The target is the SseB protein N-terminal domain-containing protein from Chloroflexales.

Target sequence: MDAQLFITAALQAGYGVEAAEVALVWARDRLLQGGGSPGRMYIFRSAGNGGGGAGQPPPPTRPRVLLAFRSADDALSFAQASGLGTSPRLAAMGLGQLLTALIQRPSIGALLVASEGDGVLLAGLPTGARIERAALLDQLQIADCRL

Starting binder sequence: MRRYRRRLGENRLLLVVADGHYVLYMFFAGEPLDLVTLTRREAEDFARARTPREIIRFFRKYGADLGNYEAEQ

This is the structural model for those sequences.
């Protein structure tokens, strides 16, 4: 279970275990409200050697949205329709892994889990369940203050 | 729907203009796929940036808003 990964990341960020557990439940409930099962989700990773080398554009200051899909088929359909990559790497991730990314990468302002079967690219603006980083941090801080 | 694809080395960028929305998908090498919403002016500037130098200039021009996330820490 990836819940422990998130709890560890929250501890490293200065929050308590109980606060992390409350925030995880809150996040799980938000994904259920957005529809579908809170099962495994899928993200794309580029095949290249990453990092901010020369010629790499700086990351944006406005909230970036990490895009996740509820099925591998939806992710692959998006990759094909978008033309963003010839050999994309698909990674299966649990909620705890995705929330850990939100905490550890301040440049990611939200997680968007696309609606099942939704044509995210074809519809333009992506739709689905959103977990804002600021809201996650507020949940962690509010729960931590109760201690 | 209009789509503008750009390449910067191993990085891939896609601007989608649909239904009054301007969404820039960013597939940077070694990073997860993510996106940002742009204003109309930003989207017009991105659509005109065709060479690698112009694409980098786009991000530098908007970098005070796009590239300074470390200051919020």
């Amino acid at each position: 279970m990836d819940a422990q990964l998130f709890i560890t990341a929250a501890l490293q960020a200065g929050y308590g275990v109980e606060a992390a557990e409350v925030a995880l439940v809150w996040a799980r409930d938000r994904l259920l409200q957005g529809g579908g099962s809170p099962g495994r989700m899928y993200i794309f990773r580029s095949a290249g050697n990453g990092g901010g080398g020369a010629g790499q554009p700086p990351p944006p200051t406005r909230p970036r949205v990490l895009l996740a899909f509820r099925s591998a088929d939806d992710a692959l359909s998006f990759a094909q329709a978008s033309g963003l990559g010839t050999s994309p790497r698909l990674a299966a991730m649990g909620l705890g892994q995705l929330l850990t990314a939100l905490i550890q990468r301040p440049s990611i302002g939200a997680l968007l889990v696309a609606s099942e079967g939704d044509g995210v690219l074809l519809a333009g603006l992506p739709t689905g369940a959103r977990i804002e980083r600021a809201a996650l941090l507020d949940q962690l801080q509010i729960a931590d203050c109760r201690l | 729907m209009r789509r503008y694809r750009r390449r910067l080395g191993e990085n891939r960028l896609l601007l989608v203009v649909a239904d009054g929305h301007y969404v820039l998908y960013m597939f940077f090498a070694g990073e997860p796929l993510d996106l940002v919403t742009l204003t109309r002016r930003e989207a017009e500037d991105f659509a005109r940036a065709r060479t690698p130098r112009e694409i980098i200039r786009f991000f530098r021009k908007y970098g005070a808003d796009l590239g300074n996330y470390e200051a919020e820490q």

All structures and outcomes below come from a structural model, so they are plausible predictions that no experiment has checked.

## Design 1: F27L and D65P

Together, F27L and D65P were predicted to be beneficial. On the binder's third strand, leucine kept phenylalanine's contacts with target F44, R45 and S46 and added target L84. The loop proline gave up backbone hydrogen bonds to target T61 and R62. Better hydrophobic fit may have outweighed that loss, although this design did not separate the substitutions. It became the template, the best design so far and the basis for further changes.

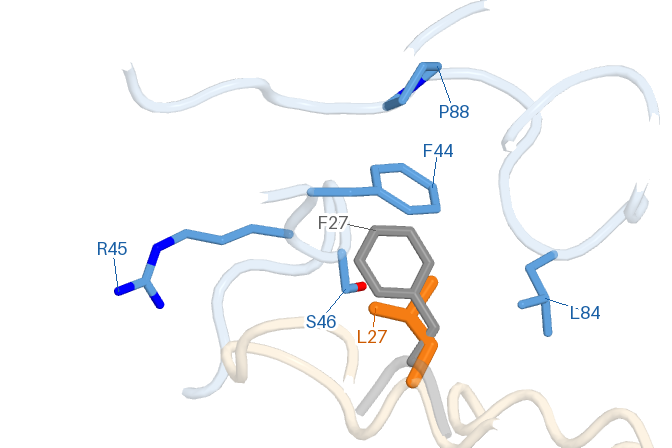
F27L near target F44, R45, S46 and L84, with the old side chain gray, the new one orange and target residues blue. Each close-up shows one of several predicted models, with close polar atoms joined by dashes; only those that persist from model to model count as bonds in the text.

## Design 2: L14H

The predicted effect of L14H was negative. Leucine on the second strand had rested against target S82 and L84. Histidine hydrogen-bonded to the backbone of target S82 but lost target L84, suggesting that the polar bond was a poor trade for hydrophobic packing. The template kept leucine.

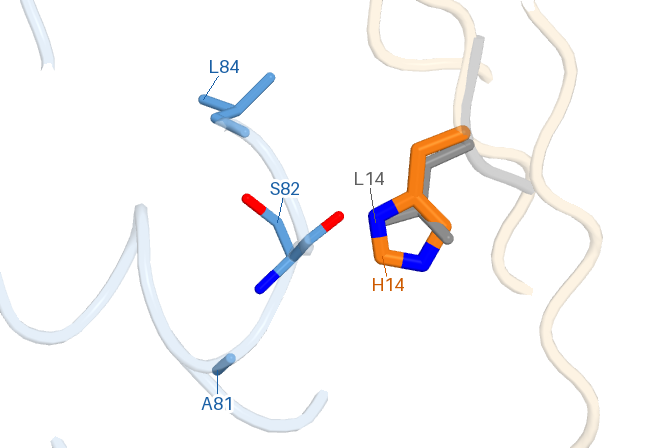
L14H beside target A81, S82 and L84.

## Design 3: Y62A

Y62A, in the second helix, was predicted to be neutral and was not kept. Tyrosine had only grazed target R62, while alanine bonded to it through the binder's backbone. The large ring apparently contributed little.

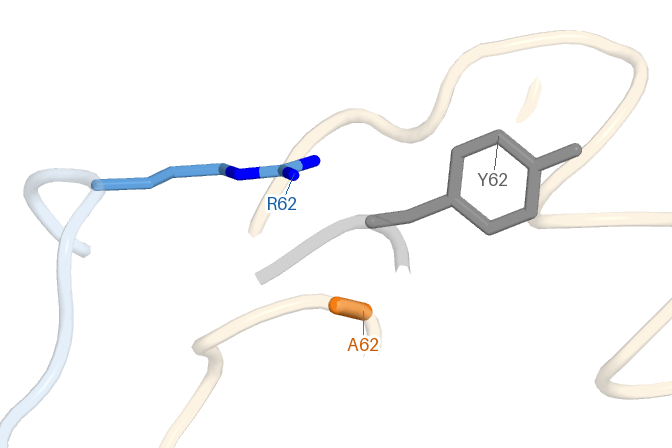
Y62A next to target R62.

## Design 4: V16H and Y25I

Combining V16H with Y25I was computed to be strongly unfavorable. In the template, these residues on neighboring strands met a largely nonpolar surface: V16 touched target G124, and Y25 covered target L67, F78 and L84. The variant could not be placed reliably, so it offered no new contacts to interpret. Added polarity, loss of the ring or both may have been responsible. Neither substitution was retained.

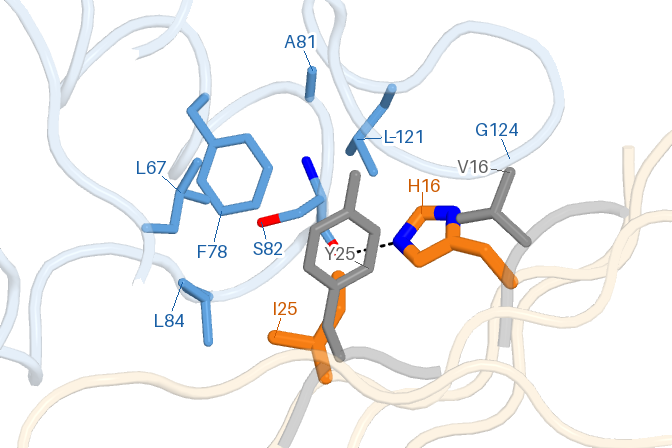
V16H and Y25I, with target L67, F78, L84 and G124.

## Design 5: D34T

D34T had a large positive predicted effect. Aspartate on the fourth strand had formed a salt bridge with target R64. Threonine gave up the charge pairing but packed along target R64, V65 and L66, and binder E31 regained a backbone hydrogen bond with target S46. Threonine's beta-branched side chain favors extended backbones, which probably suited a segment paired with a target strand. This design became the template.

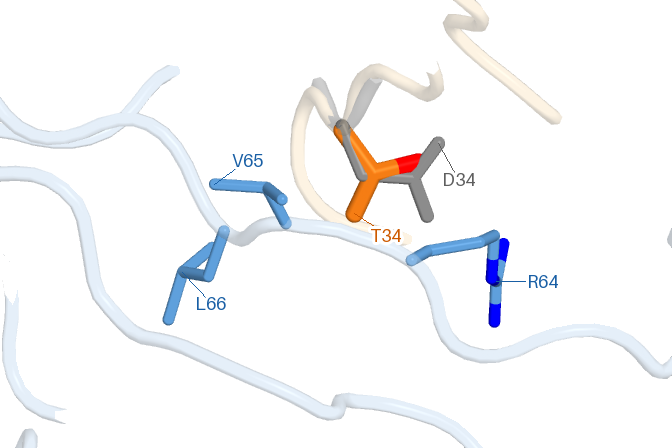
D34T alongside target R64, V65 and L66.

## Design 6: P32A and I56A

P32A with I56A made no appreciable predicted difference. The loop proline had leaned on target L66, which alanine only brushed, and shortening I56 in the second helix removed its contact with target P57. Both contacts seemed dispensable, and the template stayed unchanged.

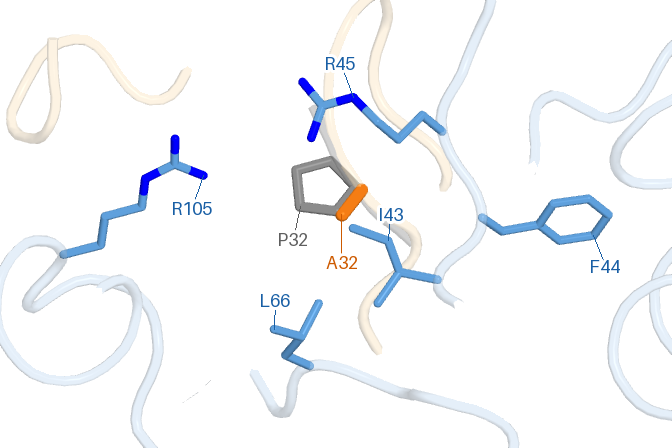
P32A among target I43, F44, R45 and L66.

## Design 7: P65D

Restoring the starting residue through P65D was predicted to be neutral. Proline had no persistent target contact in this template, and aspartate barely reached target R64. This hinted that F27L had mattered more in design 1, though the comparison now included D34T. Proline stayed.

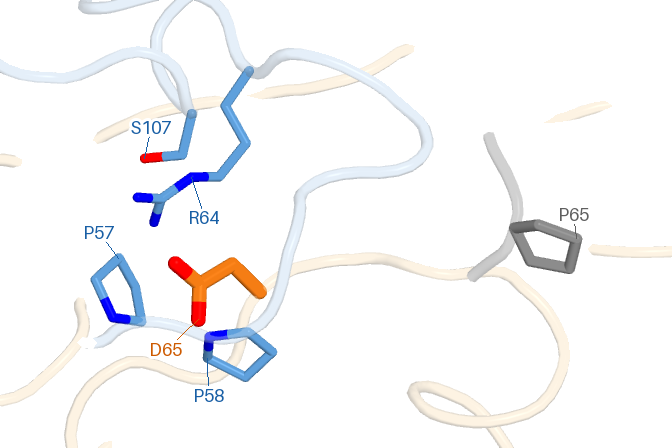
P65D near target P57, P58, R64 and S107, with the old binder superimposed on the new pose.

## Design 8: E31W and Y62D

The pair E31W and Y62D was predicted to be severely deleterious and was discarded. Binder loop residue E31 had made a salt bridge with target R64 and a backbone hydrogen bond with target S46, while the backbone of binder Y62 had bonded to target R62. No dependable arrangement emerged for the variant. Replacing a complementary charge with a bulky ring was a plausible cause, but Y62D could also have contributed.

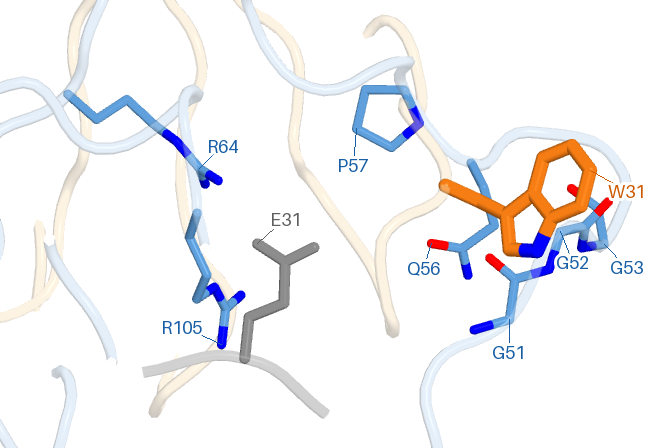
E31W near target Q56, P57, R64 and R105, with the variant superimposed on the template's pose.

## Design 9: G9P

G9P was computed to be unfavorable. Neither residue made steady target contact from this loop, so the effect was probably indirect. Proline restricts the backbone far more than glycine and may have displaced the flanking strands: binder R5 switched its hydrogen bond from target S82 to G83, and binder R3 and V16 lost target L122. Glycine was retained.

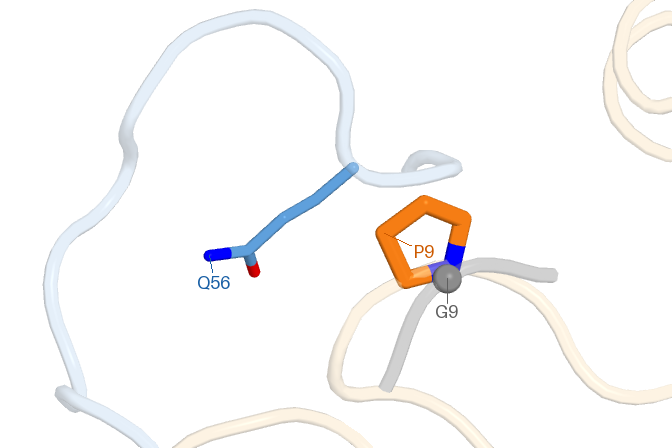
G9P with target Q56.

## Design 10: E42Y

The predicted effect of E42Y, in the first helix, was negligible. A salt bridge with target R62 gave way to a glancing tyrosine contact, suggesting that this charge pair was not essential. The substitution was not adopted.

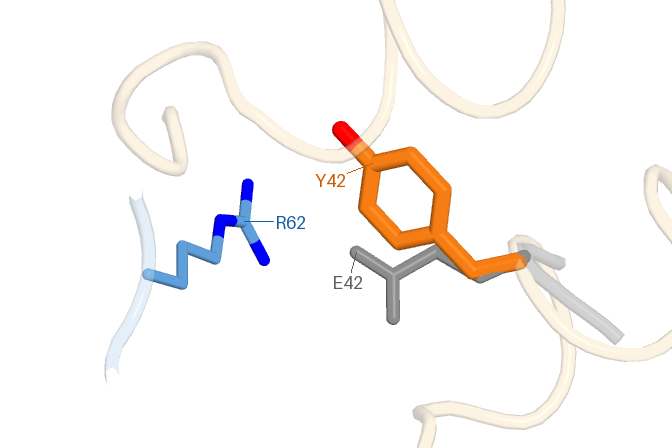
E42Y beside target R62.

## Design 11: M1R

M1R was predicted to be neutral. The binder's N-terminal methionine had touched target L122 and A123, whereas arginine found no lasting partner. Chain ends are often mobile, which may explain why those contacts counted for little. The template kept methionine.

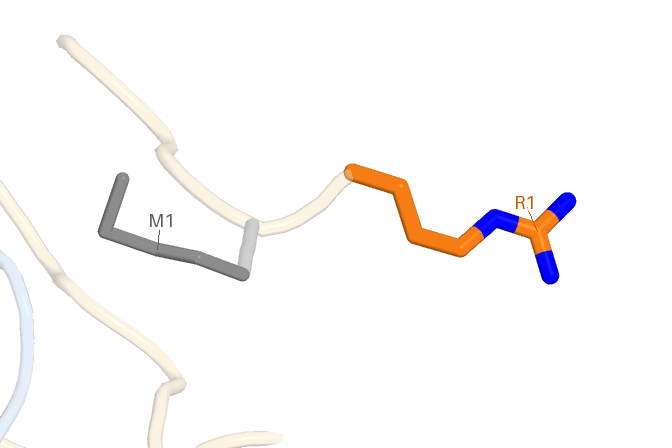
M1R, with the old binder superimposed on the new pose and no target residue close enough to draw.

## Design 12: E31F and L33V

For E31F with L33V, the predicted effect was negative. Phenylalanine kept the backbone bond to target S46 and touched target R105, but could not form the salt bridge with target R64. In the same loop, the shorter valine held on to target F44 and gained P88, while losing target F78 and a backbone bond with target L67. The binder also shifted on the target, making the cause harder to assign. Both substitutions were dropped.

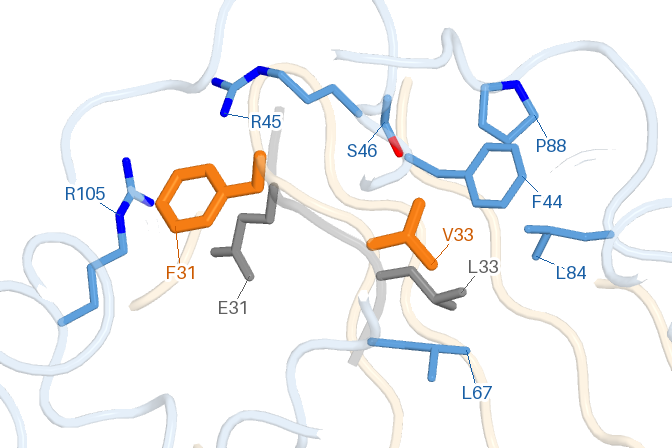
E31F and L33V, with target F44, S46, L67, P88 and R105.

## Design 13: M26E

M26E was computed to be neither favorable nor unfavorable. Methionine on the third strand had lain against target R64, and glutamate formed a salt bridge with it. Binder E31, however, moved its own bridge from target R64 to R105, and binder T34 lost target L66. The gains and losses may have canceled, and methionine stayed.

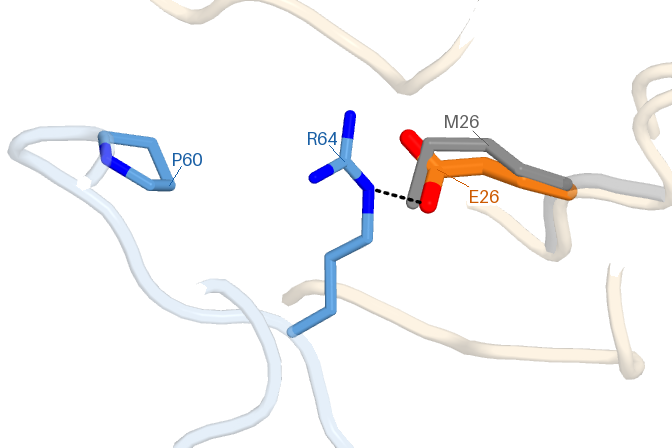
M26E near target P60 and R64.

## Design 14: V23N and E31K

V23N plus E31K was predicted to be deleterious. Valine on the third strand had contacted target L125; asparagine instead touched target P126 and hydrogen-bonded to the backbone of target G124. Lysine preserved the backbone bond with target S46 but lost the salt bridge to target R64. Either reduced hydrophobic contact or a positive charge near target arginines could explain the result. The template was unchanged.

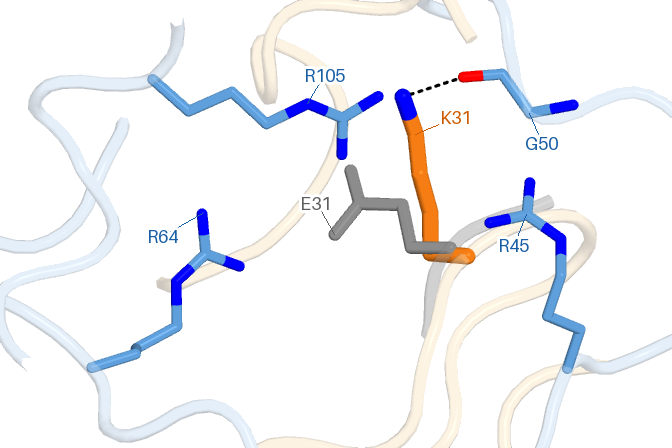
E31K among target R45, R64 and R105.

## Design 15: N11Y and E31N

Introducing N11Y and E31N was computed to be unfavorable. Binder position 11, on the second strand, only skimmed the target with either residue. At position 31, asparagine lost both the salt bridge to target R64 and the backbone bond to target S46. That made E31N the likelier cause, although it was not tested alone. Neither was carried forward.

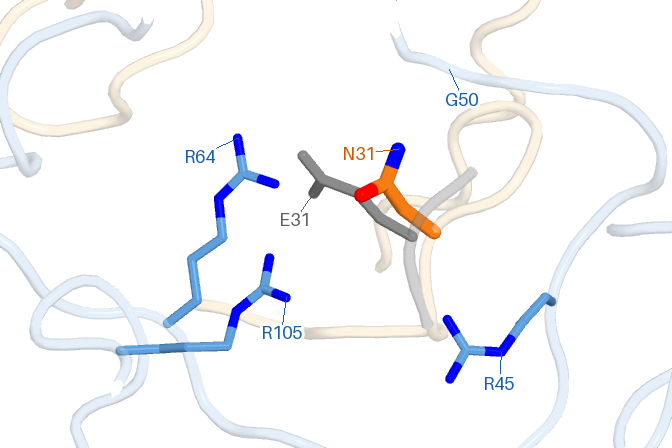
E31N with target R45, G50, R64 and R105.

## Design 16: Y25V and Y69L

Y25V and Y69L together had a negative predicted effect and were set aside. Binder Y25 had spanned target L67, F78, L122 and P126, whereas valine only grazed target L121. Position 69, in the third helix, had no steady target contact before or after. As in design 4, a smaller branched residue may have been unable to replace the broad aromatic surface.

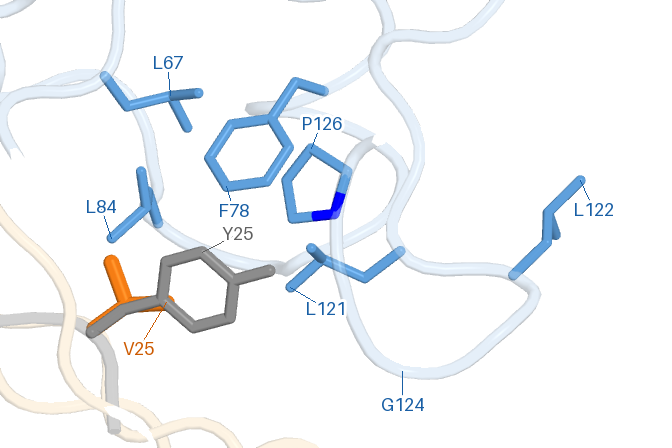
Y25V with target L67, F78, L121, L122 and P126.

## Design 17: L35F and A64I

L35F combined with A64I was computed to be favorable. On the fourth strand, phenylalanine preserved the backbone bond with target V65 and the packing against target V65 and L67, and extended to target L112 and P126. Loop residue A64 had scarcely touched target T61, while isoleucine settled against target R62 and R64. Both larger side chains plausibly buried more surface, so neither could take sole credit. Both were kept.

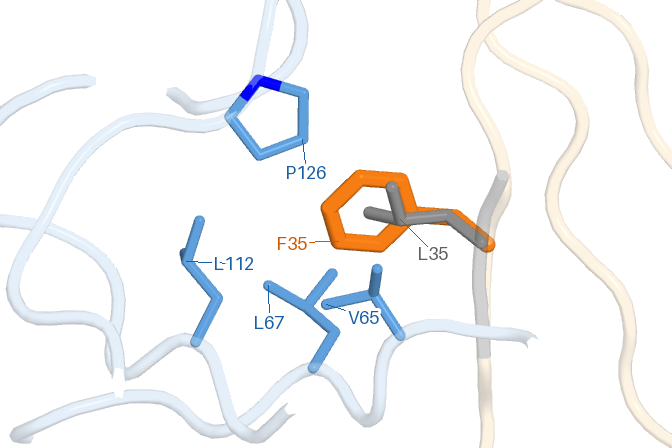
L35F against target V65, L67, L112 and P126.

## What the target wants from a binder

Design 17 was the best overall. It carried F27L, D34T, L35F, A64I and D65P, and was predicted to be far better than the start, with a confidently modeled interface.

Final binder sequence: MRRYRRRLGENRLLLVVADGHYVLYMLFAGEPLTFVTLTRREAEDFARARTPREIIRFFRKYGIPLGNYEAEQ

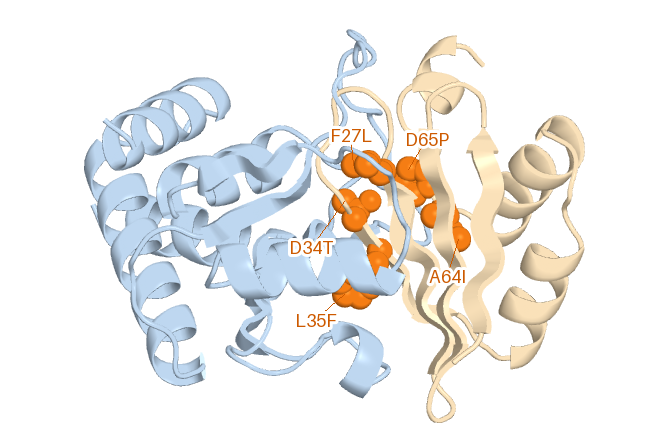
The final complex, with the target pale blue, the binder pale orange and side chains that differ from the start as orange spheres.

The predictions favored a binder whose residues 33 to 35 made backbone hydrogen bonds with the target's strands at F44, V65 and L67. Threonine in place of aspartate at binder position 34 gave the clearest single gain. Around it, the preferred designs offered substantial nonpolar surfaces: leucine at 33 for target F44 and F78, phenylalanine at 35 for target L67, L112 and P126, tyrosine at 25 for target F78 and P126, and leucine at 14 for target L84. Binder V23, L27 and I64 fitted this pattern too, although their support, like that for positions 25, 33 and 35, came from paired substitutions.

The predictions also favored glutamate at binder position 31, near target R64 and R105. Every design that replaced it fared worse, though each carried a second substitution. By contrast, adding a salt bridge at binder position 26 or removing one at 42 changed little.

The changes to avoid, on this computed evidence, were polar residues at binder positions 14, 16 and 23, smaller side chains at 25 and 33, loss of the acid at 31, and proline at 9.